Nanobody design against a Serratia LuxR-type regulator

The target was a LuxR C-terminal-related transcriptional regulator from Serratia.

Target sequence, possibly a single domain of the protein: MDRDHIKITERERDVLICLSFGMDLSNVASFLDIHRKTASYYKNSIMKRLGFRKTALLLEWLRTESARELIYYN

Starting nanobody, numbered sequentially like the target: QVQLVESGGGLVQPGRSLRLSCAASGYTLSNSVVAWYRQAPGKQRELVASINSEGMTLYADSVKGRFTISRDNGKNTVYLQMNSLKPEDTAVYYCNVPFRDYWGQGTQVTVSS

The two are predicted to dock like this:
């Protein structure tokens, strides 16, 4: 799957950045000053859009150059 | 109506320091995460630093050890102290409140001999 062409929202990007720094959902929510339910919602939206069925696969992908390009690509 | 106003940019020589300020009106920054982004001409916007309401910070690898983000809740202001500036730090610097889509207009930082 070519994930480099998938568009993500600003809020999805904010959550991805926190996850890329190694935060779990509770820490993401605390760091972004949002409800944990909101952080979970955007993580699940990201996983569905990118085609990941397991969080562990998303987290592994976040360490790649392709993920950095998606996160910082406008 | 929310406004974020960056200030403190300028032209400086390599190795020098600048302190950027992000002052907010219409919104209380002390209860929110605030981020600094930068964008050089022809390049993608990148996260520089962020600080949340509890004082937790994140830094891009390229600025760790040189830049420090901080807040002054009494002035509703967030700062970016930029030490040991390099030409590659040349960019427009924006402050932003994540998830609220509040952005400043930016302040130019130019590091050149």
């Amino acid at each position: 799957m070519d994930r480099d062409h998938i568009k993500i929202t600003e809020r999805e990007r904010d959550v991805l950045i926190c996850l890329s720094f190694g935060m779990d959902l509770s820490n993401v929510a605390s760091f972004l000053d949002i409800h944990r339910k909101t952080a979970s919602y955007y993580k699940n939206s990201i996983m569905k859009r990118l085609g990941f069925r397991k969080t562990a696969l998303l987290l592994e992908w976040l360490r790649t150059e392709s993920a950095r390009e998606l996160i910082y690509y406008n | 109506q929310v406004q974020l106003v960056e200030s403190g940019g300028g032209l400086v020589q390599p190795g020098r320091s600048l302190r950027l300020s992000c002052a907010a009106s219409g919104y209380t920054l002390s209860n929110s995460v605030v981020a600094w982004y930068r964008q050089a001409p022809g390049k993608q916007r990148e996260l520089v630093a962020s600080i949340n309401s509890e004082g937790m910070t994140l830094y891009a690898d390229s600025v760790k050890g040189r830049f420090t983000i901080s807040r002054d809740n009494g002035k509703n202001t967030v700062y970016l102290q930029m030490n040991s500036l390099k030409p590659e730090d040349t960019a427009v610097y924006y402050c932003n409140v994540p998830f609220r889509d509040y952005w400043g207009q930016g302040t130019q930082v130019t590091v050149s001999s």

Every structure and binding outcome here was computed, and none came from a measurement.

In trial 1, our model estimated that M56->D greatly diminished binding. The binder's M56, in CDR2, had rested against target F31, and with aspartate the model could not place the binder reliably. A short, charged side chain is a poor partner for an aromatic face, which probably accounted for the loss. The starting design remained the running best.

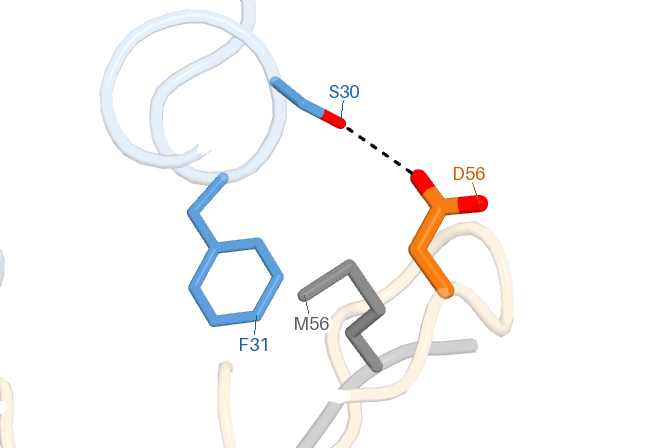
M56->D beside target S30 and F31, with the old side chain in gray, the new one in orange and target residues in blue. Here and below, any dashes link polar atoms that lie close in one sampled model; the discussion ignores those that don't recur across predictions.

After V33->T in trial 2, the predicted affinity was about the same. This CDR1 valine had packed against target L32 and made a backbone hydrogen bond to target D33. Threonine kept that bond and added hydrogen bonds to target D33 and the backbone of target F31, but gave up the packing. Binder L47 also gained contact with target Y72. The polar gains apparently just offset the hydrophobic loss, and valine stayed.

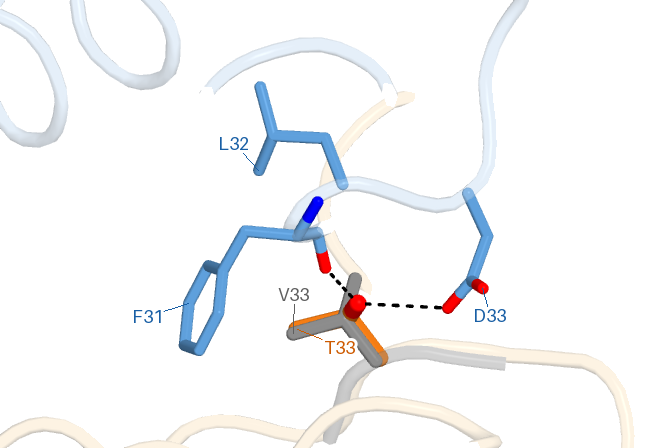
V33->T with target F31, L32 and D33.

The F99->L swap in trial 3 seemed to hurt predicted binding badly. F99, in CDR3, had lain against target R11, D14, V15, L32, I34 and Y42, with a backbone hydrogen bond to R11. The leucine variant yielded no trustworthy complex and was dropped. In this version of the loop, the smaller side chain may have been unable to replace the ring's broad contact.

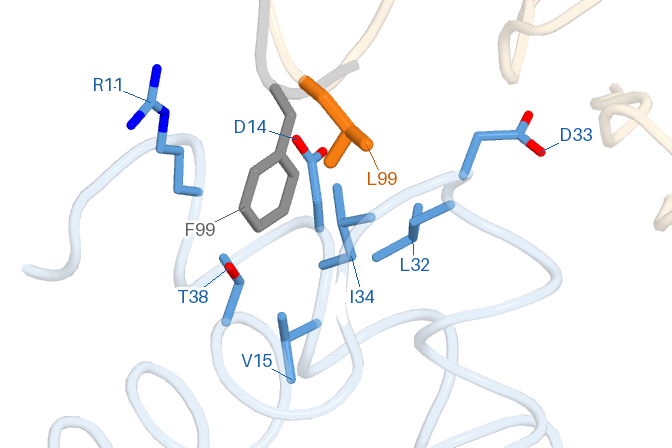
F99->L laid onto the earlier design's pose, near target R11, D14, V15, L32, I34 and T38.

In trial 4 the binder was altered by N31->D, and its modelled grip was loosened. N31, in CDR1, had only grazed target D33, and the variant's binding position was uncertain. Repulsion between the aspartates was possible, though so faint a contact explained little. Asparagine was retained.

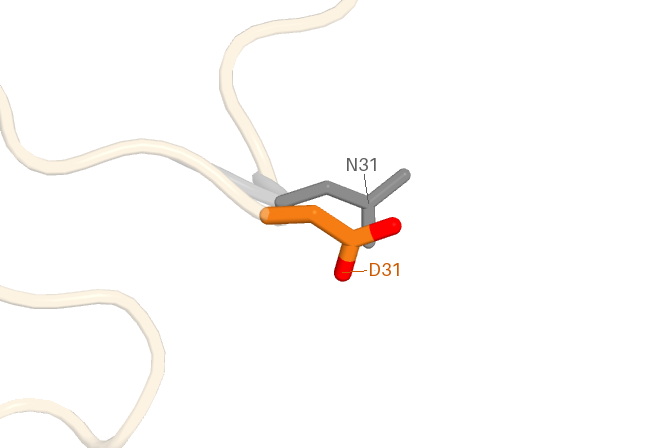
N31->D laid onto the earlier design's pose, with no target residue close enough to be drawn.

In trial 5, L58->I appeared unfavorable to predicted binding when placed in the running best. L58, in CDR2, had sat on a hydrophobic patch formed by target F21, M23 and F31. With isoleucine, no dependable arrangement emerged. The two residues have the same size but branch at different points, so the patch seemed sensitive to shape. Leucine stayed.

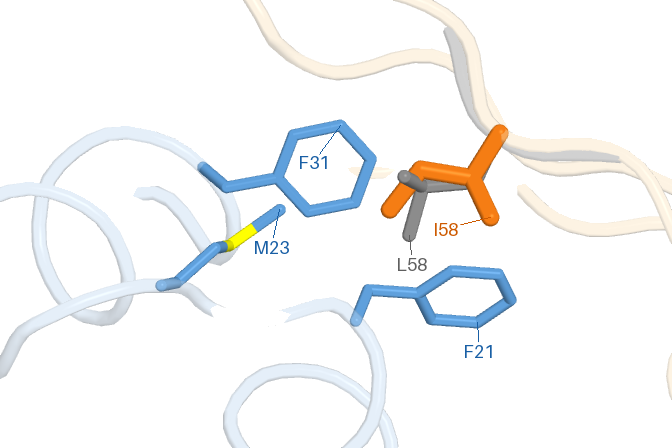
L58->I laid onto the earlier design's pose, facing target F21, M23 and F31.

For trial 6, our model estimated that V33->I sharply diminished binding. Valine's contacts with target L32 and D33 gave way to a complex the model could not settle on. Since the similarly sized threonine had been tolerated, isoleucine's extra carbon may have been too much for the space. The swap was discarded.

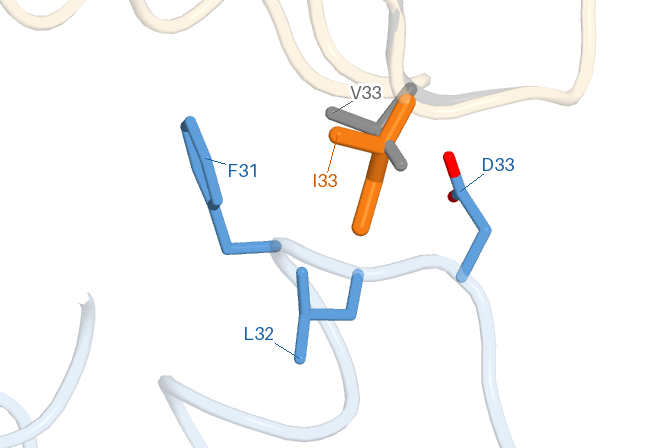
V33->I laid onto the earlier design's pose, next to target F31, L32 and D33.

After E54->K in trial 7, the predicted affinity was higher. The CDR2 glutamate had only brushed target S30, whereas lysine formed a salt bridge with target D33. Binder N52 also gained a hydrogen bond to the backbone of target F31, while binder F99 lost its packing on target L32. Reversing the charge near an acidic target residue was the likely benefit. This design became the running best.

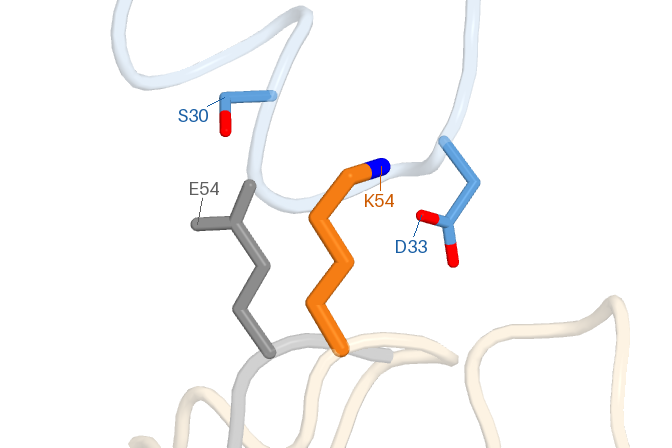
E54->K with target S30 and D33.

The F99->L swap, made in trial 8 with K54 present, seemed to hurt predicted binding severely. Here F99 had packed against target R11, D14, V15, I34 and Y42, with backbone hydrogen bonds to R11 and D14. Leucine again left the binder without a credible placement. The change in CDR2 had apparently not eased CDR3's reliance on the ring, and F99 was kept.

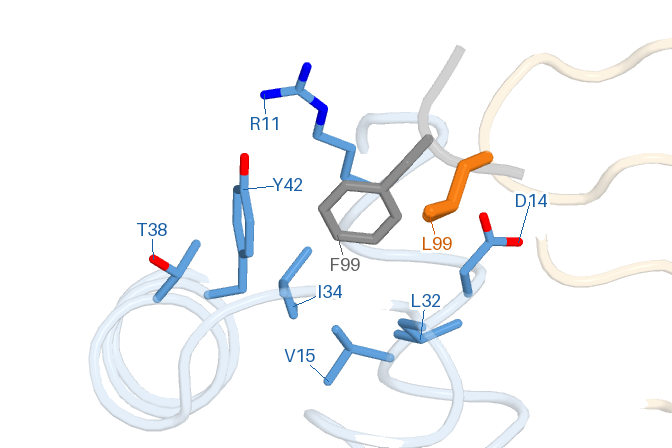
F99->L among target R11, D14, V15, L32, I34, T38 and Y42.

In trial 9 the binder was altered by P98->M, and its modelled grip was tightened. The CDR3 proline had scarcely reached target D14, while methionine packed against both D14 and L32. Elsewhere, binder V33 gained contact with target F31 and binder L47 with target Y72, and binder F99 regained target L32 while leaving V15. The longer nonpolar side chain probably covered surface that proline could not, and removing proline may also have freed the backbone. The running best now carried E54->K/P98->M.

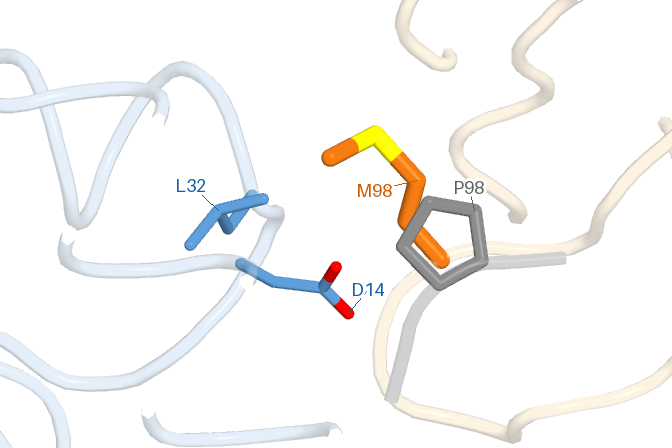
P98->M with target D14 and L32.

In trial 10, M98->K looked strongly unfavorable to predicted binding. Methionine had lain against target D14 and L32, and the lysine variant could not be positioned with any certainty. Although D14 offered an opposite charge, burying lysine beside L32 may have been costly, and target R13 was also nearby. Methionine was retained.

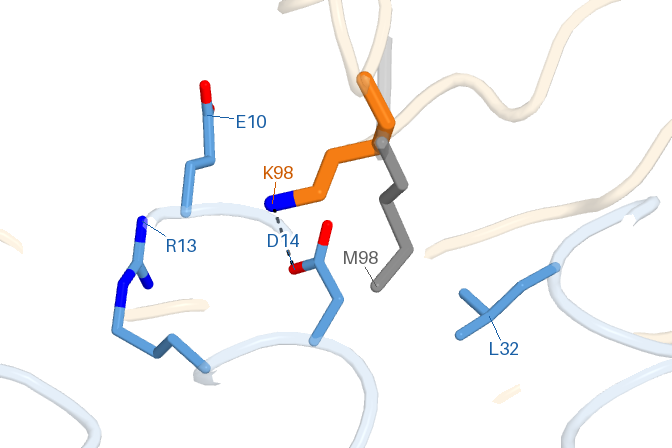
M98->K near target E10, R13, D14 and L32.

For trial 11, our model estimated that L58->K greatly diminished binding. Lysine packed against target F21, M23 and F31 just as leucine had, so the contacts alone did not explain the drop. Its carbon chain could lie along the patch, but its charged tip presumably suited those nonpolar surroundings poorly. The swap was not kept.

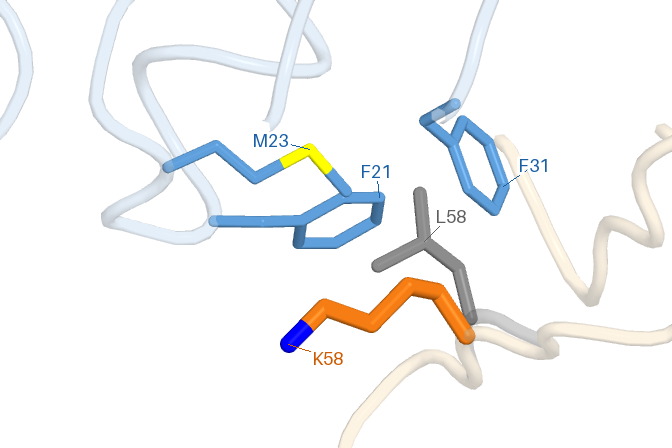
L58->K against target F21, M23 and F31.

After F99->L in trial 12, this time beside M98, the predicted affinity was higher. Phenylalanine had packed against target R11, L32, I34, T38 and Y42, with backbone hydrogen bonds to R11 and D14. Leucine packed against R11, D14 and L32 and kept only the bond to D14. In the framework, binder Q44 gained a backbone hydrogen bond to target Y73.

The only sequence difference from trial 8 was methionine in place of proline at binder position 98, so the effect of leucine depended on its neighbor. With M98 sharing the packing, the loop perhaps no longer needed the ring and could seat better without it. The running best became E54->K/P98->M/F99->L.

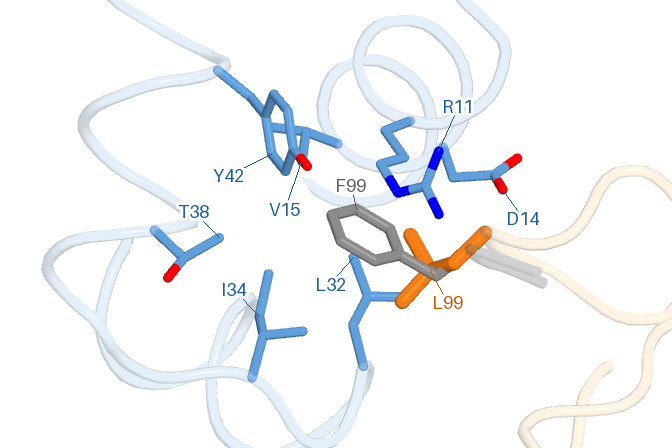
F99->L with target R11, D14, V15, L32, I34, T38 and Y42.

The I51->P swap in trial 13 seemed to hurt predicted binding heavily. I51, at the start of CDR2, had made only glancing contact with target F31, yet the proline variant produced no convincing complex. Proline restricts the backbone and lacks an amide hydrogen, so it may have distorted the stretch that presented binder S50, N52 and S53 to the target. Isoleucine stayed.

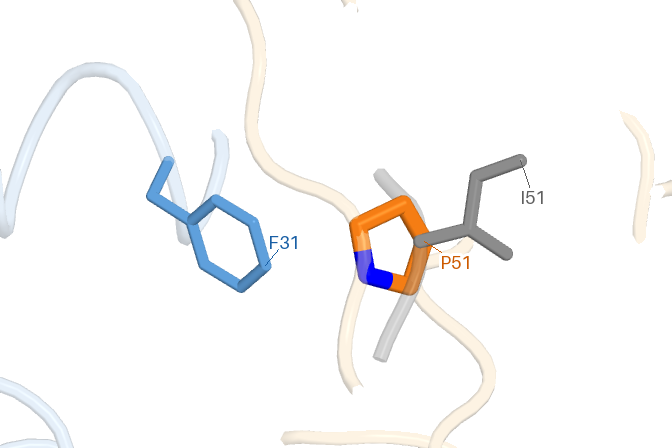
I51->P laid onto the earlier design's pose, near target F31.

In trial 14 the binder was altered by T57->V, and its modelled grip was kept much as it was. Both residues at this CDR2 position lay at the very edge of target F31. They are similar in shape, and the threonine hydroxyl appeared to contribute little. The running best was unchanged.

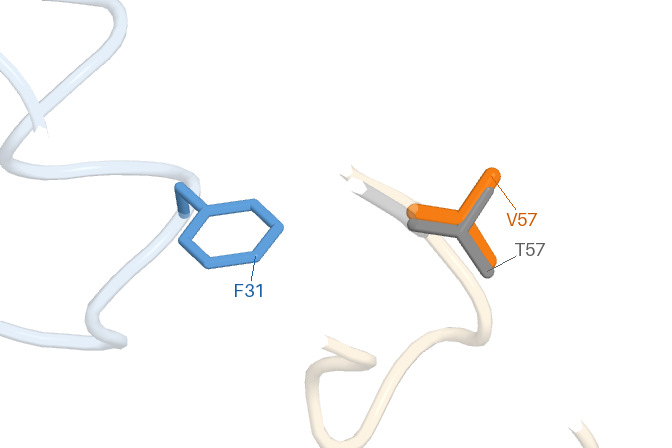
T57->V near target F31.

In trial 15, L58->T appeared highly unfavorable to predicted binding. Threonine still touched target F21 and F31 but no longer reached M23. Binder Q44 lost its backbone hydrogen bond to target Y73, binder N52 its bond to the backbone of target S30, and binder M98 its packing on target L32. Taken with isoleucine and lysine, this suggested that the patch needed leucine's reach, shape and nonpolar character together. L58 was kept.

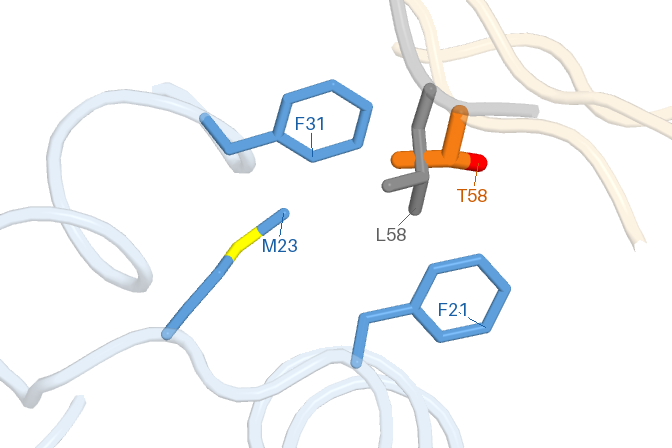
L58->T facing target F21, M23 and F31.

For trial 16, our model estimated that I51->M left binding essentially unchanged. Methionine, like isoleucine, only skimmed target F31, and binder M98 lost contact with target L32 at no evident cost. This fitted the idea that proline had disturbed the backbone, with the side chain itself mattering little. The swap was not carried forward.

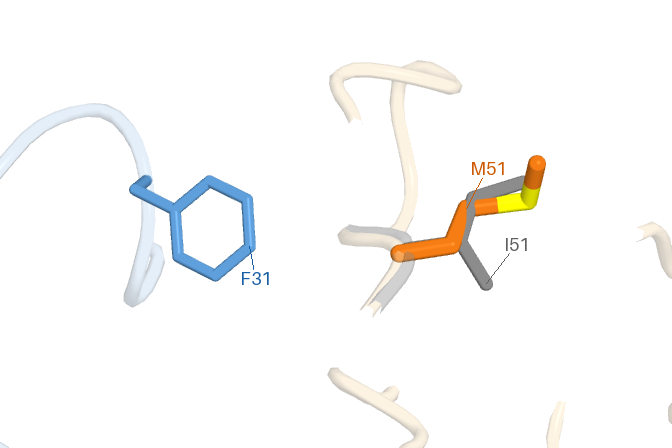
I51->M near target F31.

After M98->D in trial 17, the predicted affinity was much lower. Where methionine had packed against target D14 and L32, aspartate gave no reliable bound structure. It would have brought a like charge toward D14 while offering L32 little nonpolar surface. With both charges having fared poorly, the position seemed to call for a long, neutral side chain, and M98 stayed.

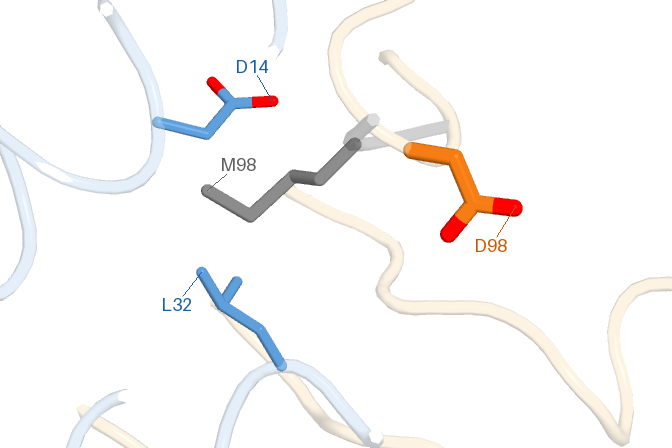
M98->D laid onto the earlier design's pose, beside target D14 and L32.

The V33->I swap in trial 18 seemed to hurt predicted binding. Isoleucine packed against target F31 and L32 as valine had, but binder M98 lost contact with L32. Binder Q44 lost both its packing and its backbone hydrogen bond with target Y73, while gaining contact with target E69. As in trial 6, the added bulk may have pushed the binder out of position, and valine was retained.

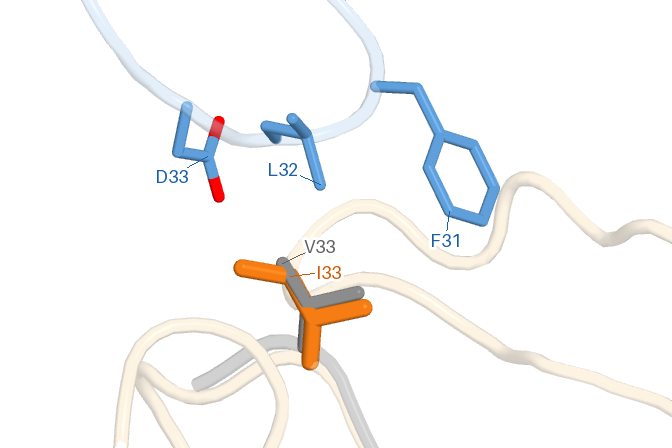
V33->I with target F31, L32 and D33.

The best design overall came from trial 12 and carried E54->K/P98->M/F99->L. It was predicted to bind far better than the start, although its modelled interface was only moderately confident.

Final sequence: QVQLVESGGGLVQPGRSLRLSCAASGYTLSNSVVAWYRQAPGKQRELVASINSKGMTLYADSVKGRFTISRDNGKNTVYLQMNSLKPEDTAVYYCNVMLRDYWGQGTQVTVSS

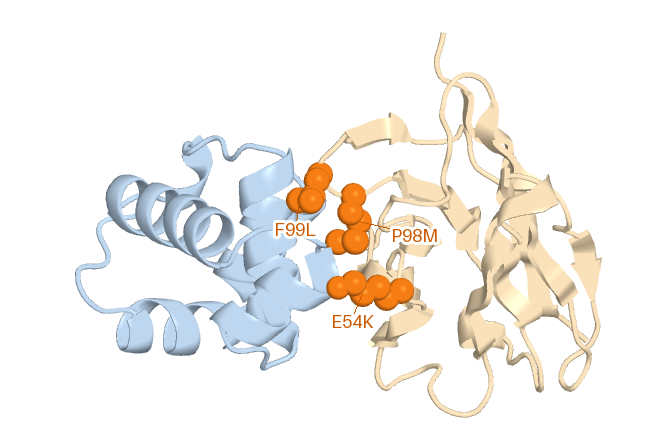
The whole final complex, with the target in pale blue, the binder in pale orange and the side chains that differ from the start as orange spheres.

The predictions favored nonpolar cover for the target's F21, M23, F31 and L32. On the binder, that meant leucine at 58, methionine at 56 and a small residue at 33, either valine or threonine. In CDR3 they favored M98 and L99 together against target R11, D14 and L32, with leucine preferred to phenylalanine only once M98 was present. They also favored lysine over glutamate at binder position 54, near target D33, although that salt bridge was not among the final model's contacts.

Binder N52 and S53 supplied hydrogen bonds to target S30, F31 and D33, while framework residues Y37, K43, Q44 and L47 met target I17, F21, E65, R68, Y72 and Y73. None of those binder positions was varied. Conservative swaps at binder 51 and 57 made little predicted difference. The changes the predictions disfavored were aspartate at binder 31 or 56, either charge at 98, extra bulk at 33, proline at 51, and every replacement tried for L58.